The target was the bacterial UPF0235 protein ENW63_10890.

Target sequence: MDLKQLRRELAEKGHLYLRVKVTASSGRSEIVGNLADGTLKIRLRSAPERGRANAELCELMAEALGVSPKQVEILRGAHAPLKTVLVRS

Starting minibinder sequence: MSRKLRAMVEILRMAAKKIYTEEEAEDLLMEGSQRLNRAGVKGDVSFAFLKFVNRALIKGDLAAAEGLARKVERAKDEEEALRVIEEALSELEQ

Predicted complex (target, then binder):
């Protein structure tokens, strides 16, 4: 399972630099899987407007990786479905 | 200068050389993350550092990147580097 591996990697390296592809306005808030290049596929309930989907993304990632939302940063692509996300332990 | 501090300075000097396109900036940040991991830079330092580089690249603030490079070059260790990185990030956000 990708989450257990990601948690181990975060603990070992101290940070993760991740690419994510978001589908907003979905019926679920979940990490769905990976693309072939390792990009995480993510579905969010929130609409993309007014930063709602981005806030939900940070909360979902924090829950999945066992950190607080303040330890998750969307570095690039805040207004696009393809984003880069930085996480610290 | 330690291998950890040298990695940071090299990335900052690269960021200070030119205005990057979106794709070039993403490549530099990914390369930066990989170099910091290989050098063994602690996670909180890497986090603050990559946030700074990202924002400097977005703003095209070459002087900010060069300025931080000089301060990290003089830092004694990662703890001092973290402090100067956080100060530079705060200044850049103003």

All structures and binding outcomes described here were predicted by computer rather than measured.

## Step 1: Leu50

Changing leucine 50 to isoleucine, in binder helix 3, was predicted to be tolerated. Both side chains packed against target Leu86, suggesting that this hydrophobic contact was insensitive to where the chain branched. The starting design remained the baseline.

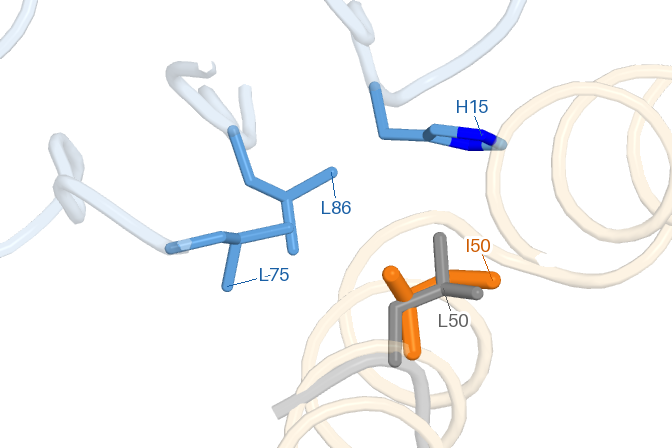
Leucine 50 (gray, old) to isoleucine (orange, new), with target His15, Leu75 and Leu86 in blue. These views use one predicted model apiece and draw its polar contacts as dashes; the text follows the consensus of the predictions, so the two can differ.

## Step 2: Ser46

The edit of serine 46 to alanine, also in helix 3, left expected affinity essentially unchanged. Alanine rested against target His15 as serine had, so the hydroxyl appeared dispensable. The edit was not kept.

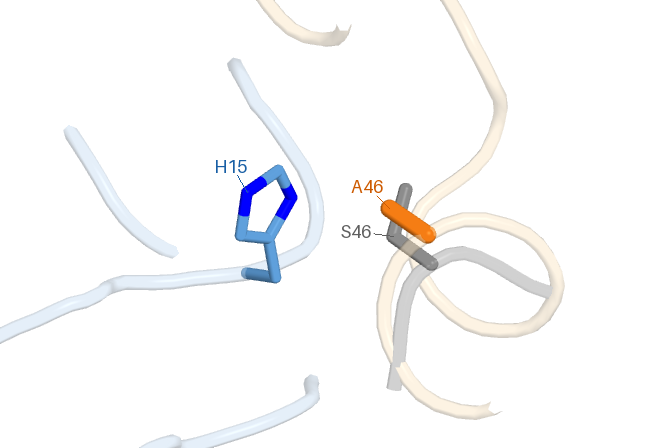
Serine 46 to alanine, beside target His15.

## Step 3: Asn54

Lengthening asparagine 54 to glutamine in helix 3 was predicted to be severely damaging. Asparagine had packed against target Leu75 and hydrogen bonded to its backbone and to target Arg76. The variant could not be docked reliably, perhaps because an extra methylene carried the amide past these partners. Asparagine was retained.

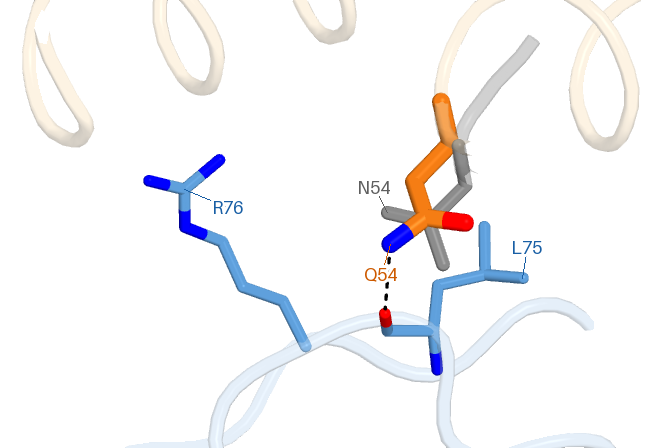
Asparagine 54 to glutamine, with target Leu75 and Arg76.

## Step 4: Ile58

Converting isoleucine 58 to tyrosine was expected to reduce affinity, and the baseline stood. This helix 3 residue had only grazed target Leu75 and Arg76. The variant's binding mode was uncertain, and such marginal contacts did not explain the loss.

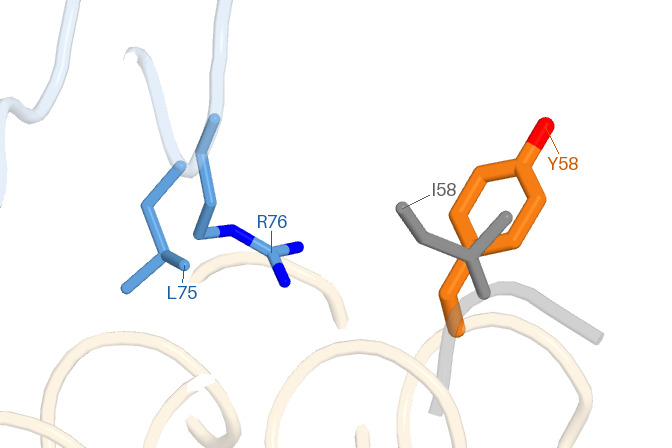
Isoleucine 58 to tyrosine, near target Leu75 and Arg76.

## Step 5: Lys51

The charge reversal of lysine 51 to glutamate, in helix 3, was predicted to destabilize the complex strongly. Lysine had lain against target Glu73 and formed a salt bridge with it. No dependable arrangement emerged for the variant, plausibly because the carboxylates repelled each other. The edit was discarded.

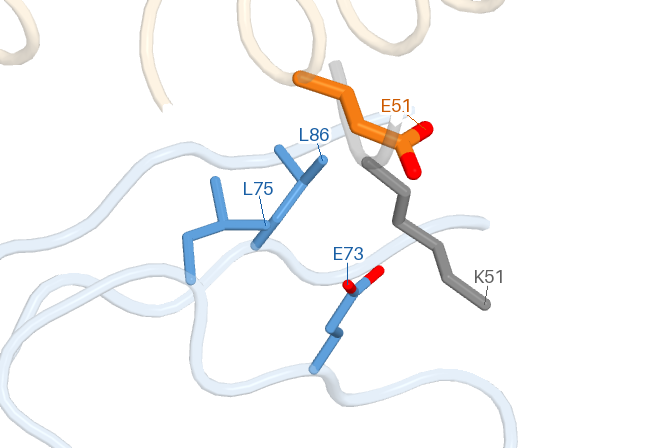
Lysine 51 to glutamate, with target Glu73, Leu75 and Leu86.

## Step 6: Leu29

In helix 2, changing leucine 29 to serine was expected to reduce affinity sharply. Leucine had nestled against target Tyr17 and Arg76, whereas the variant had no well-defined placement. A small polar group probably could not cover the tyrosine ring and the aliphatic stem of the arginine, and leucine stayed.

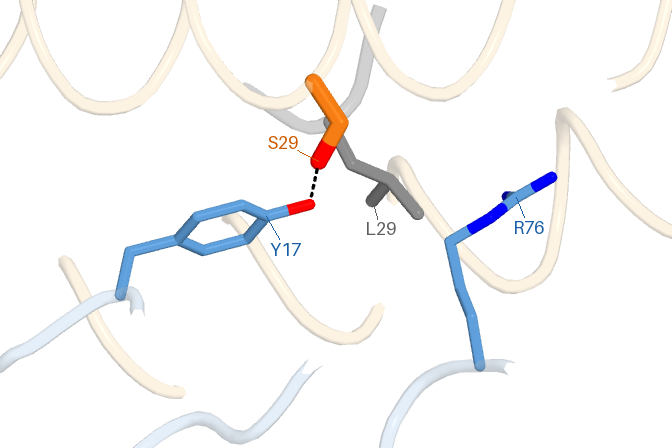
Leucine 29 to serine, with target Tyr17 and Arg76.

## Step 7: Asn37

The edit of asparagine 37 to valine, in helix 2, was predicted to be highly advantageous and gave a new baseline. Valine preserved the packing against target Lys13 but gave up a hydrogen bond to target His15. A compact nonpolar group may have better suited the lysine's hydrocarbon stem. An interfacial hydrogen bond does not always repay the cost of stripping water from its partners.

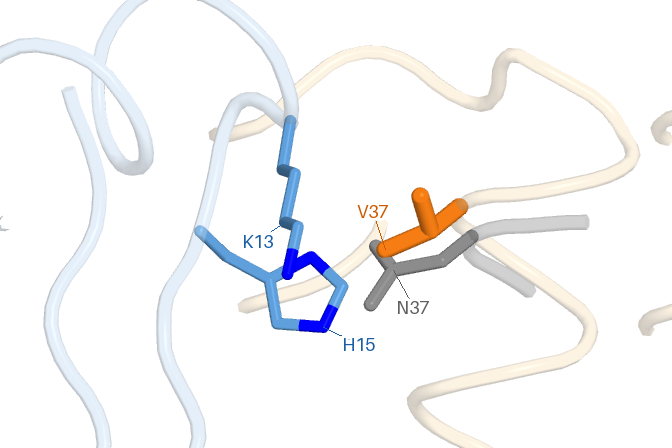
Asparagine 37 to valine, with target Lys13 and His15.

## Step 8: Gly43

Enlarging glycine 43 to histidine in helix 3 was predicted to be very damaging. Glycine had just brushed target Gly14, His15 and Arg88, possibly leaving no room for a ring, although the variant's structure was too uncertain to confirm this. The baseline was unchanged.

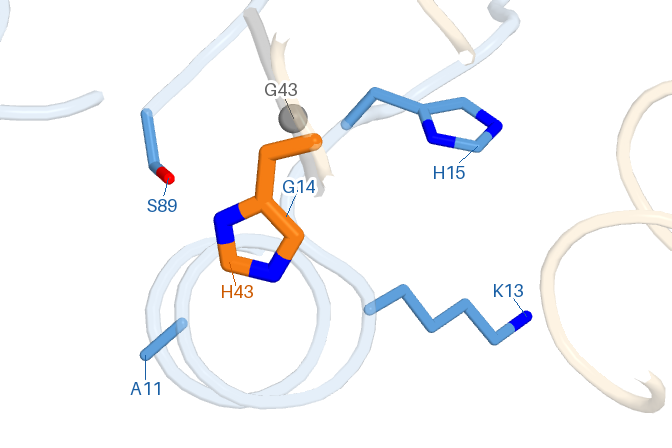
Glycine 43 to histidine, near target Lys13, Gly14 and His15.

## Step 9: Ala88

Trimming alanine 88 to glycine, in binder helix 5, was predicted to be neutral and was not carried forward. Neither residue made persistent contact with the target, consistent with a position outside the interface.

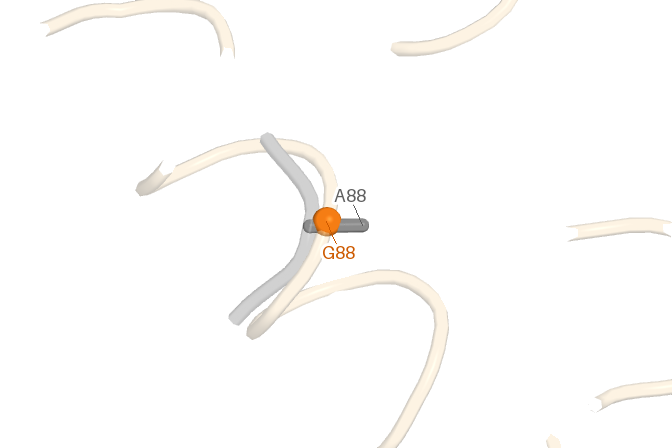
Alanine 88 to glycine, with no target residue close enough to show.

## Step 10: Lys51

Changing lysine 51 to arginine was predicted to be tolerated. In this baseline, lysine still touched target Glu73 but lacked the earlier salt bridge. Arginine kept the packing and restored the bridge without evident benefit, so lysine remained. Together with the glutamate result, this suggested that compatible charge mattered more than a particular ion pair.

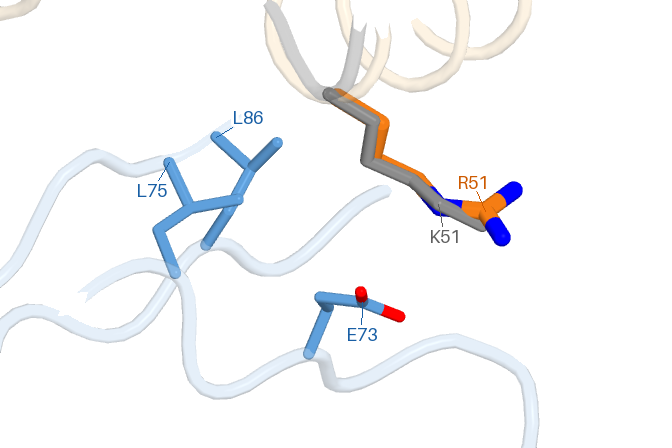
Lysine 51 to arginine, with target Glu73, Leu75 and Leu86.

## Step 11: Asp44

Switching aspartate 44 to arginine in helix 3 was expected to enhance affinity, and the edit joined Val37 in the baseline. Aspartate had scarcely reached target Arg88, whereas arginine packed against it. Charge alone would have favored aspartate, but arginines can associate through their long stems and flat guanidinium groups, and the added contact may have outweighed repulsion.

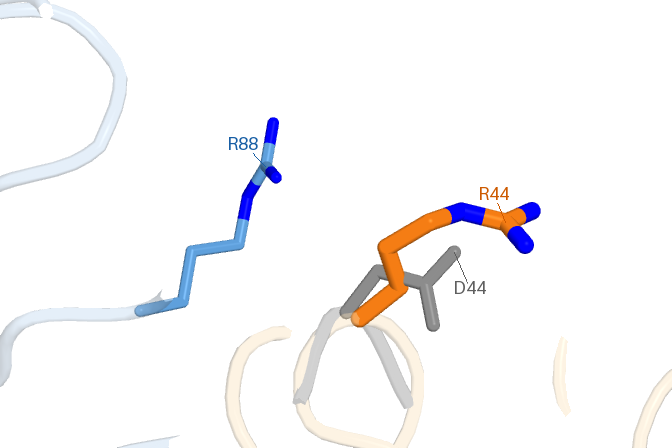
Aspartate 44 to arginine, beside target Arg88.

## Step 12: Leu29

Expanding leucine 29 to tryptophan was predicted to destabilize the complex greatly, and the edit was dropped. Leucine had fitted against target Tyr17 and Arg76, but no credible docking was obtained with tryptophan. Hydrophobicity alone seemed insufficient, with the indole probably too bulky for the site.

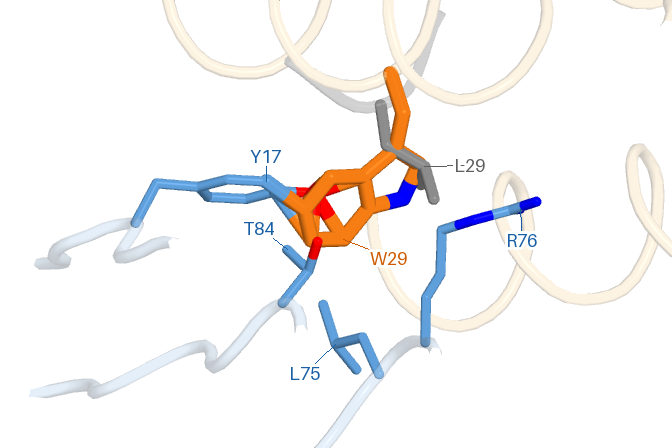
Leucine 29 to tryptophan, with target Tyr17, Leu75, Arg76 and Thr84.

## Step 13: Leu29

Changing leucine 29 to proline was predicted to be severely damaging. The binder's position on the target became uncertain. Besides removing the side chain that met target Tyr17 and Arg76, proline may have distorted helix 2, since it lacks a backbone amide hydrogen. The baseline stood.

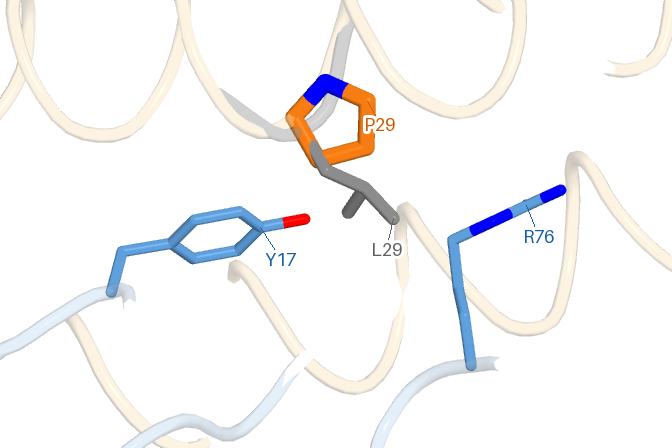
Leucine 29 to proline, with target Tyr17 and Arg76.

## Step 14: Leu29

Shortening leucine 29 to alanine was expected to reduce affinity markedly and was not adopted. Alanine still touched target Tyr17 but no longer reached target Arg76. Binder Glu22 lost its salt bridge to that arginine, and binder Asn54 lost its hydrogen bonds to it and to the target Leu75 backbone.

A new hydrogen bond from Asn54 to target Tyr17 and a salt bridge from binder Arg55 to target Glu73 did not compensate. Taken with serine, tryptophan and proline, this implied that leucine's size and shape supported the surrounding polar network.

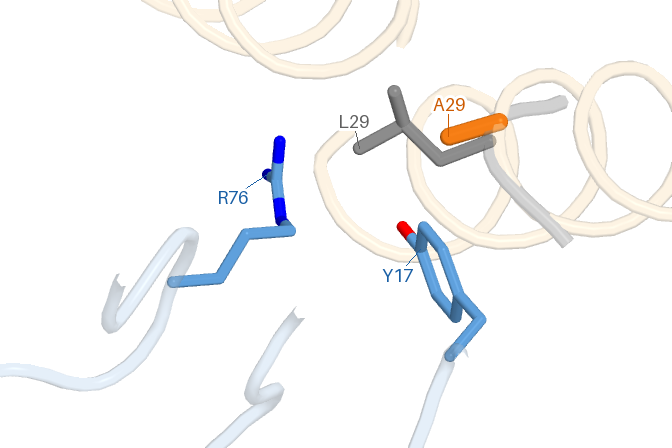
Leucine 29 to alanine, with target Tyr17 and Arg76.

## Step 15: Phe47

The edit of phenylalanine 47 to glutamine, in helix 3, was predicted to destabilize the complex severely. The ring had spanned target Gln71, Glu73, Leu86, Val87 and Arg88, and without it the binder could not be placed with confidence. A flexible amide was probably a poor substitute for a broad, flat surface across these strands. Phenylalanine was kept.

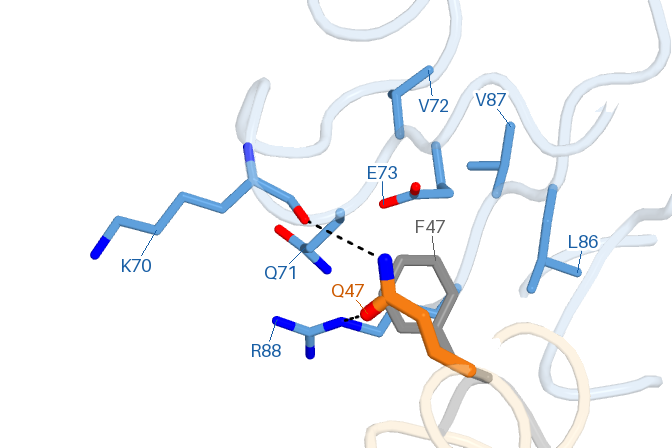
Phenylalanine 47 to glutamine, with target Gln71, Glu73, Leu86, Val87 and Arg88.

## Step 16: Leu50

Converting leucine 50 to methionine was predicted to be tolerated. Leucine by then contacted target His15 and Leu86, while methionine contacted target Tyr17 and Leu86. Binder Ser33 and Leu36 gained packing against target His15, as did binder Phe47 against target Val72. The added contacts brought no clear advantage, and the baseline held.

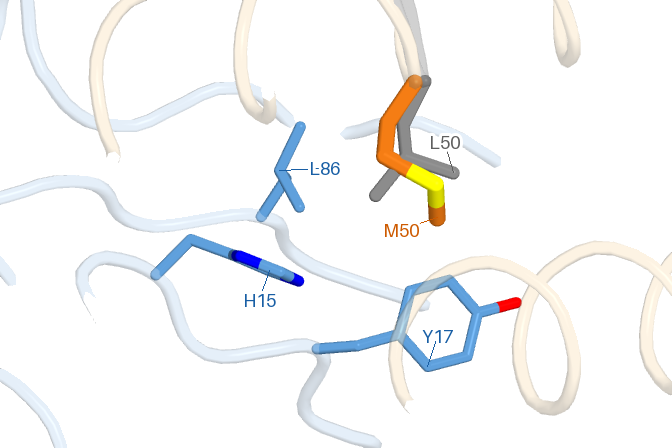
Leucine 50 to methionine, with target His15, Tyr17 and Leu86.

## Step 17: Glu26

Neutralizing glutamate 26 to glutamine in helix 2 was expected to reduce affinity greatly. The glutamate residue had used its backbone to hydrogen bond with target Tyr17 and had leaned against target Arg76. Glutamine kept that packing and hydrogen bonded to target Tyr17 and Thr84. The likely cost was the missing negative charge near target Arg76 and Arg19, the latter being glutamate's salt-bridge partner in the starting design. The edit was rejected.

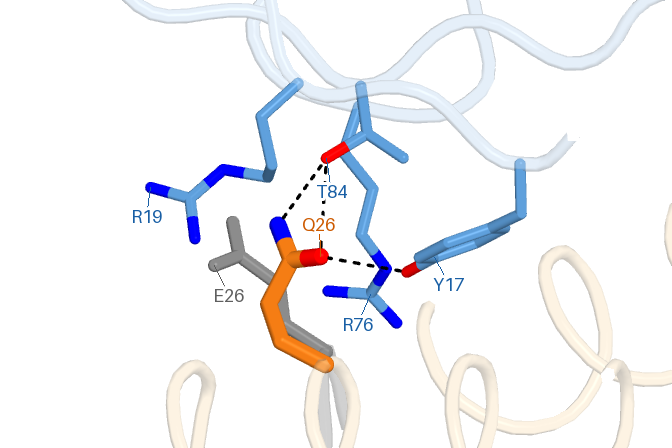
Glutamate 26 to glutamine, with target Tyr17, Arg19, Arg76 and Thr84.

## Step 18: Ser46

Changing serine 46 to proline was predicted to be highly damaging, so serine remained. Contact with target His15 persisted, and binder Lys42 gained a hydrogen bond to the target Glu12 backbone. However, binder Arg44 parted from target Arg88, and binder Leu50 from target His15. Since alanine had been tolerated, distortion of helix 3 was a likelier cause than loss of the hydroxyl.

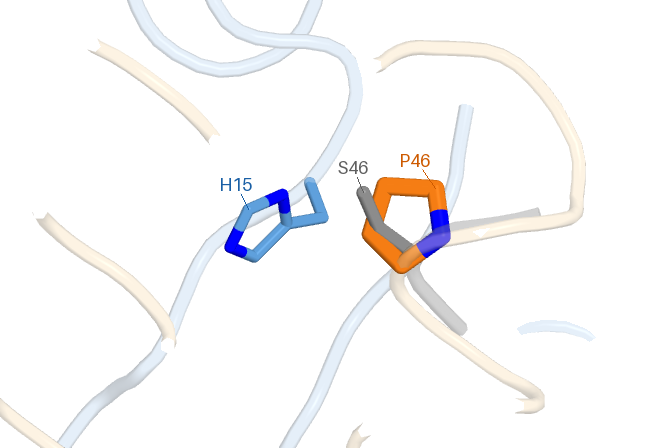
Serine 46 to proline, beside target His15.

## Step 19: Ala25

Enlarging alanine 25 to tyrosine in helix 2 was predicted to destabilize the complex. Alanine had hardly met target Arg76, whereas tyrosine packed against it and hydrogen bonded to it, and binder Phe47 gained contact with target Val72. Yet Arg76 lost its packing with binder Leu29 and its hydrogen bond with binder Asn54. Tyrosine apparently displaced more useful interactions and was not kept.

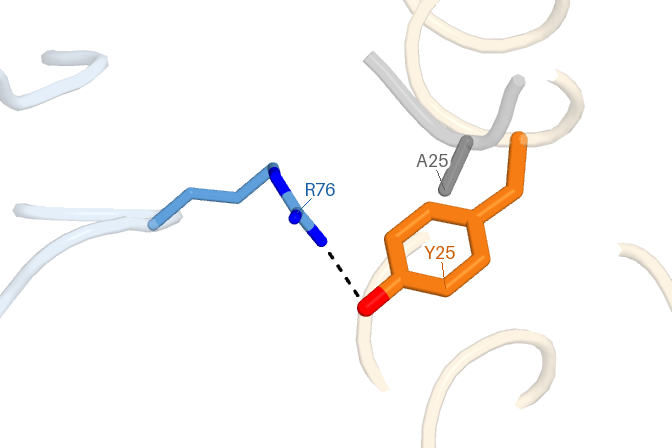
Alanine 25 to tyrosine, beside target Arg76.

## The resulting design

The best design carried asparagine 37 to valine and aspartate 44 to arginine. It was predicted to bind far better than the starting design, through a confidently modelled interface.

Final sequence: MSRKLRAMVEILRMAAKKIYTEEEAEDLLMEGSQRLVRAGVKGRVSFAFLKFVNRALIKGDLAAAEGLARKVERAKDEEEALRVIEEALSELEQ

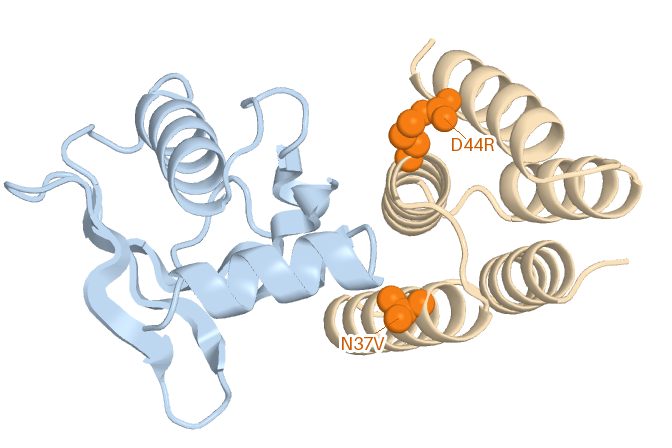
The final complex, with the target pale blue, the binder pale orange, and binder Val37 and Arg44 as orange spheres.

The predictions favored a binder that laid helices 2 and 3 across the target's strands. The key binder positions called for a medium-sized aliphatic Leu29 against target Tyr17 and Arg76, an aromatic Phe47 over the patch around target Leu86, the short amide of Asn54 at the target Leu75 backbone, and an acidic Glu26 near the target's arginines. Binder Glu22, Met30 and Ser33 also made contacts but were never varied.

Modelled binding benefited from nonpolar Val37 beside target Lys13 and long Arg44 beside target Arg88. Binder position 50 accepted leucine, isoleucine or methionine, position 51 lysine or arginine, and position 46 serine or alanine. The predictions argued against proline in the contacting helices, negative charge facing target Glu73, rings at binder positions 25, 43 and 58, and new contacts made at the expense of the network around target Arg76.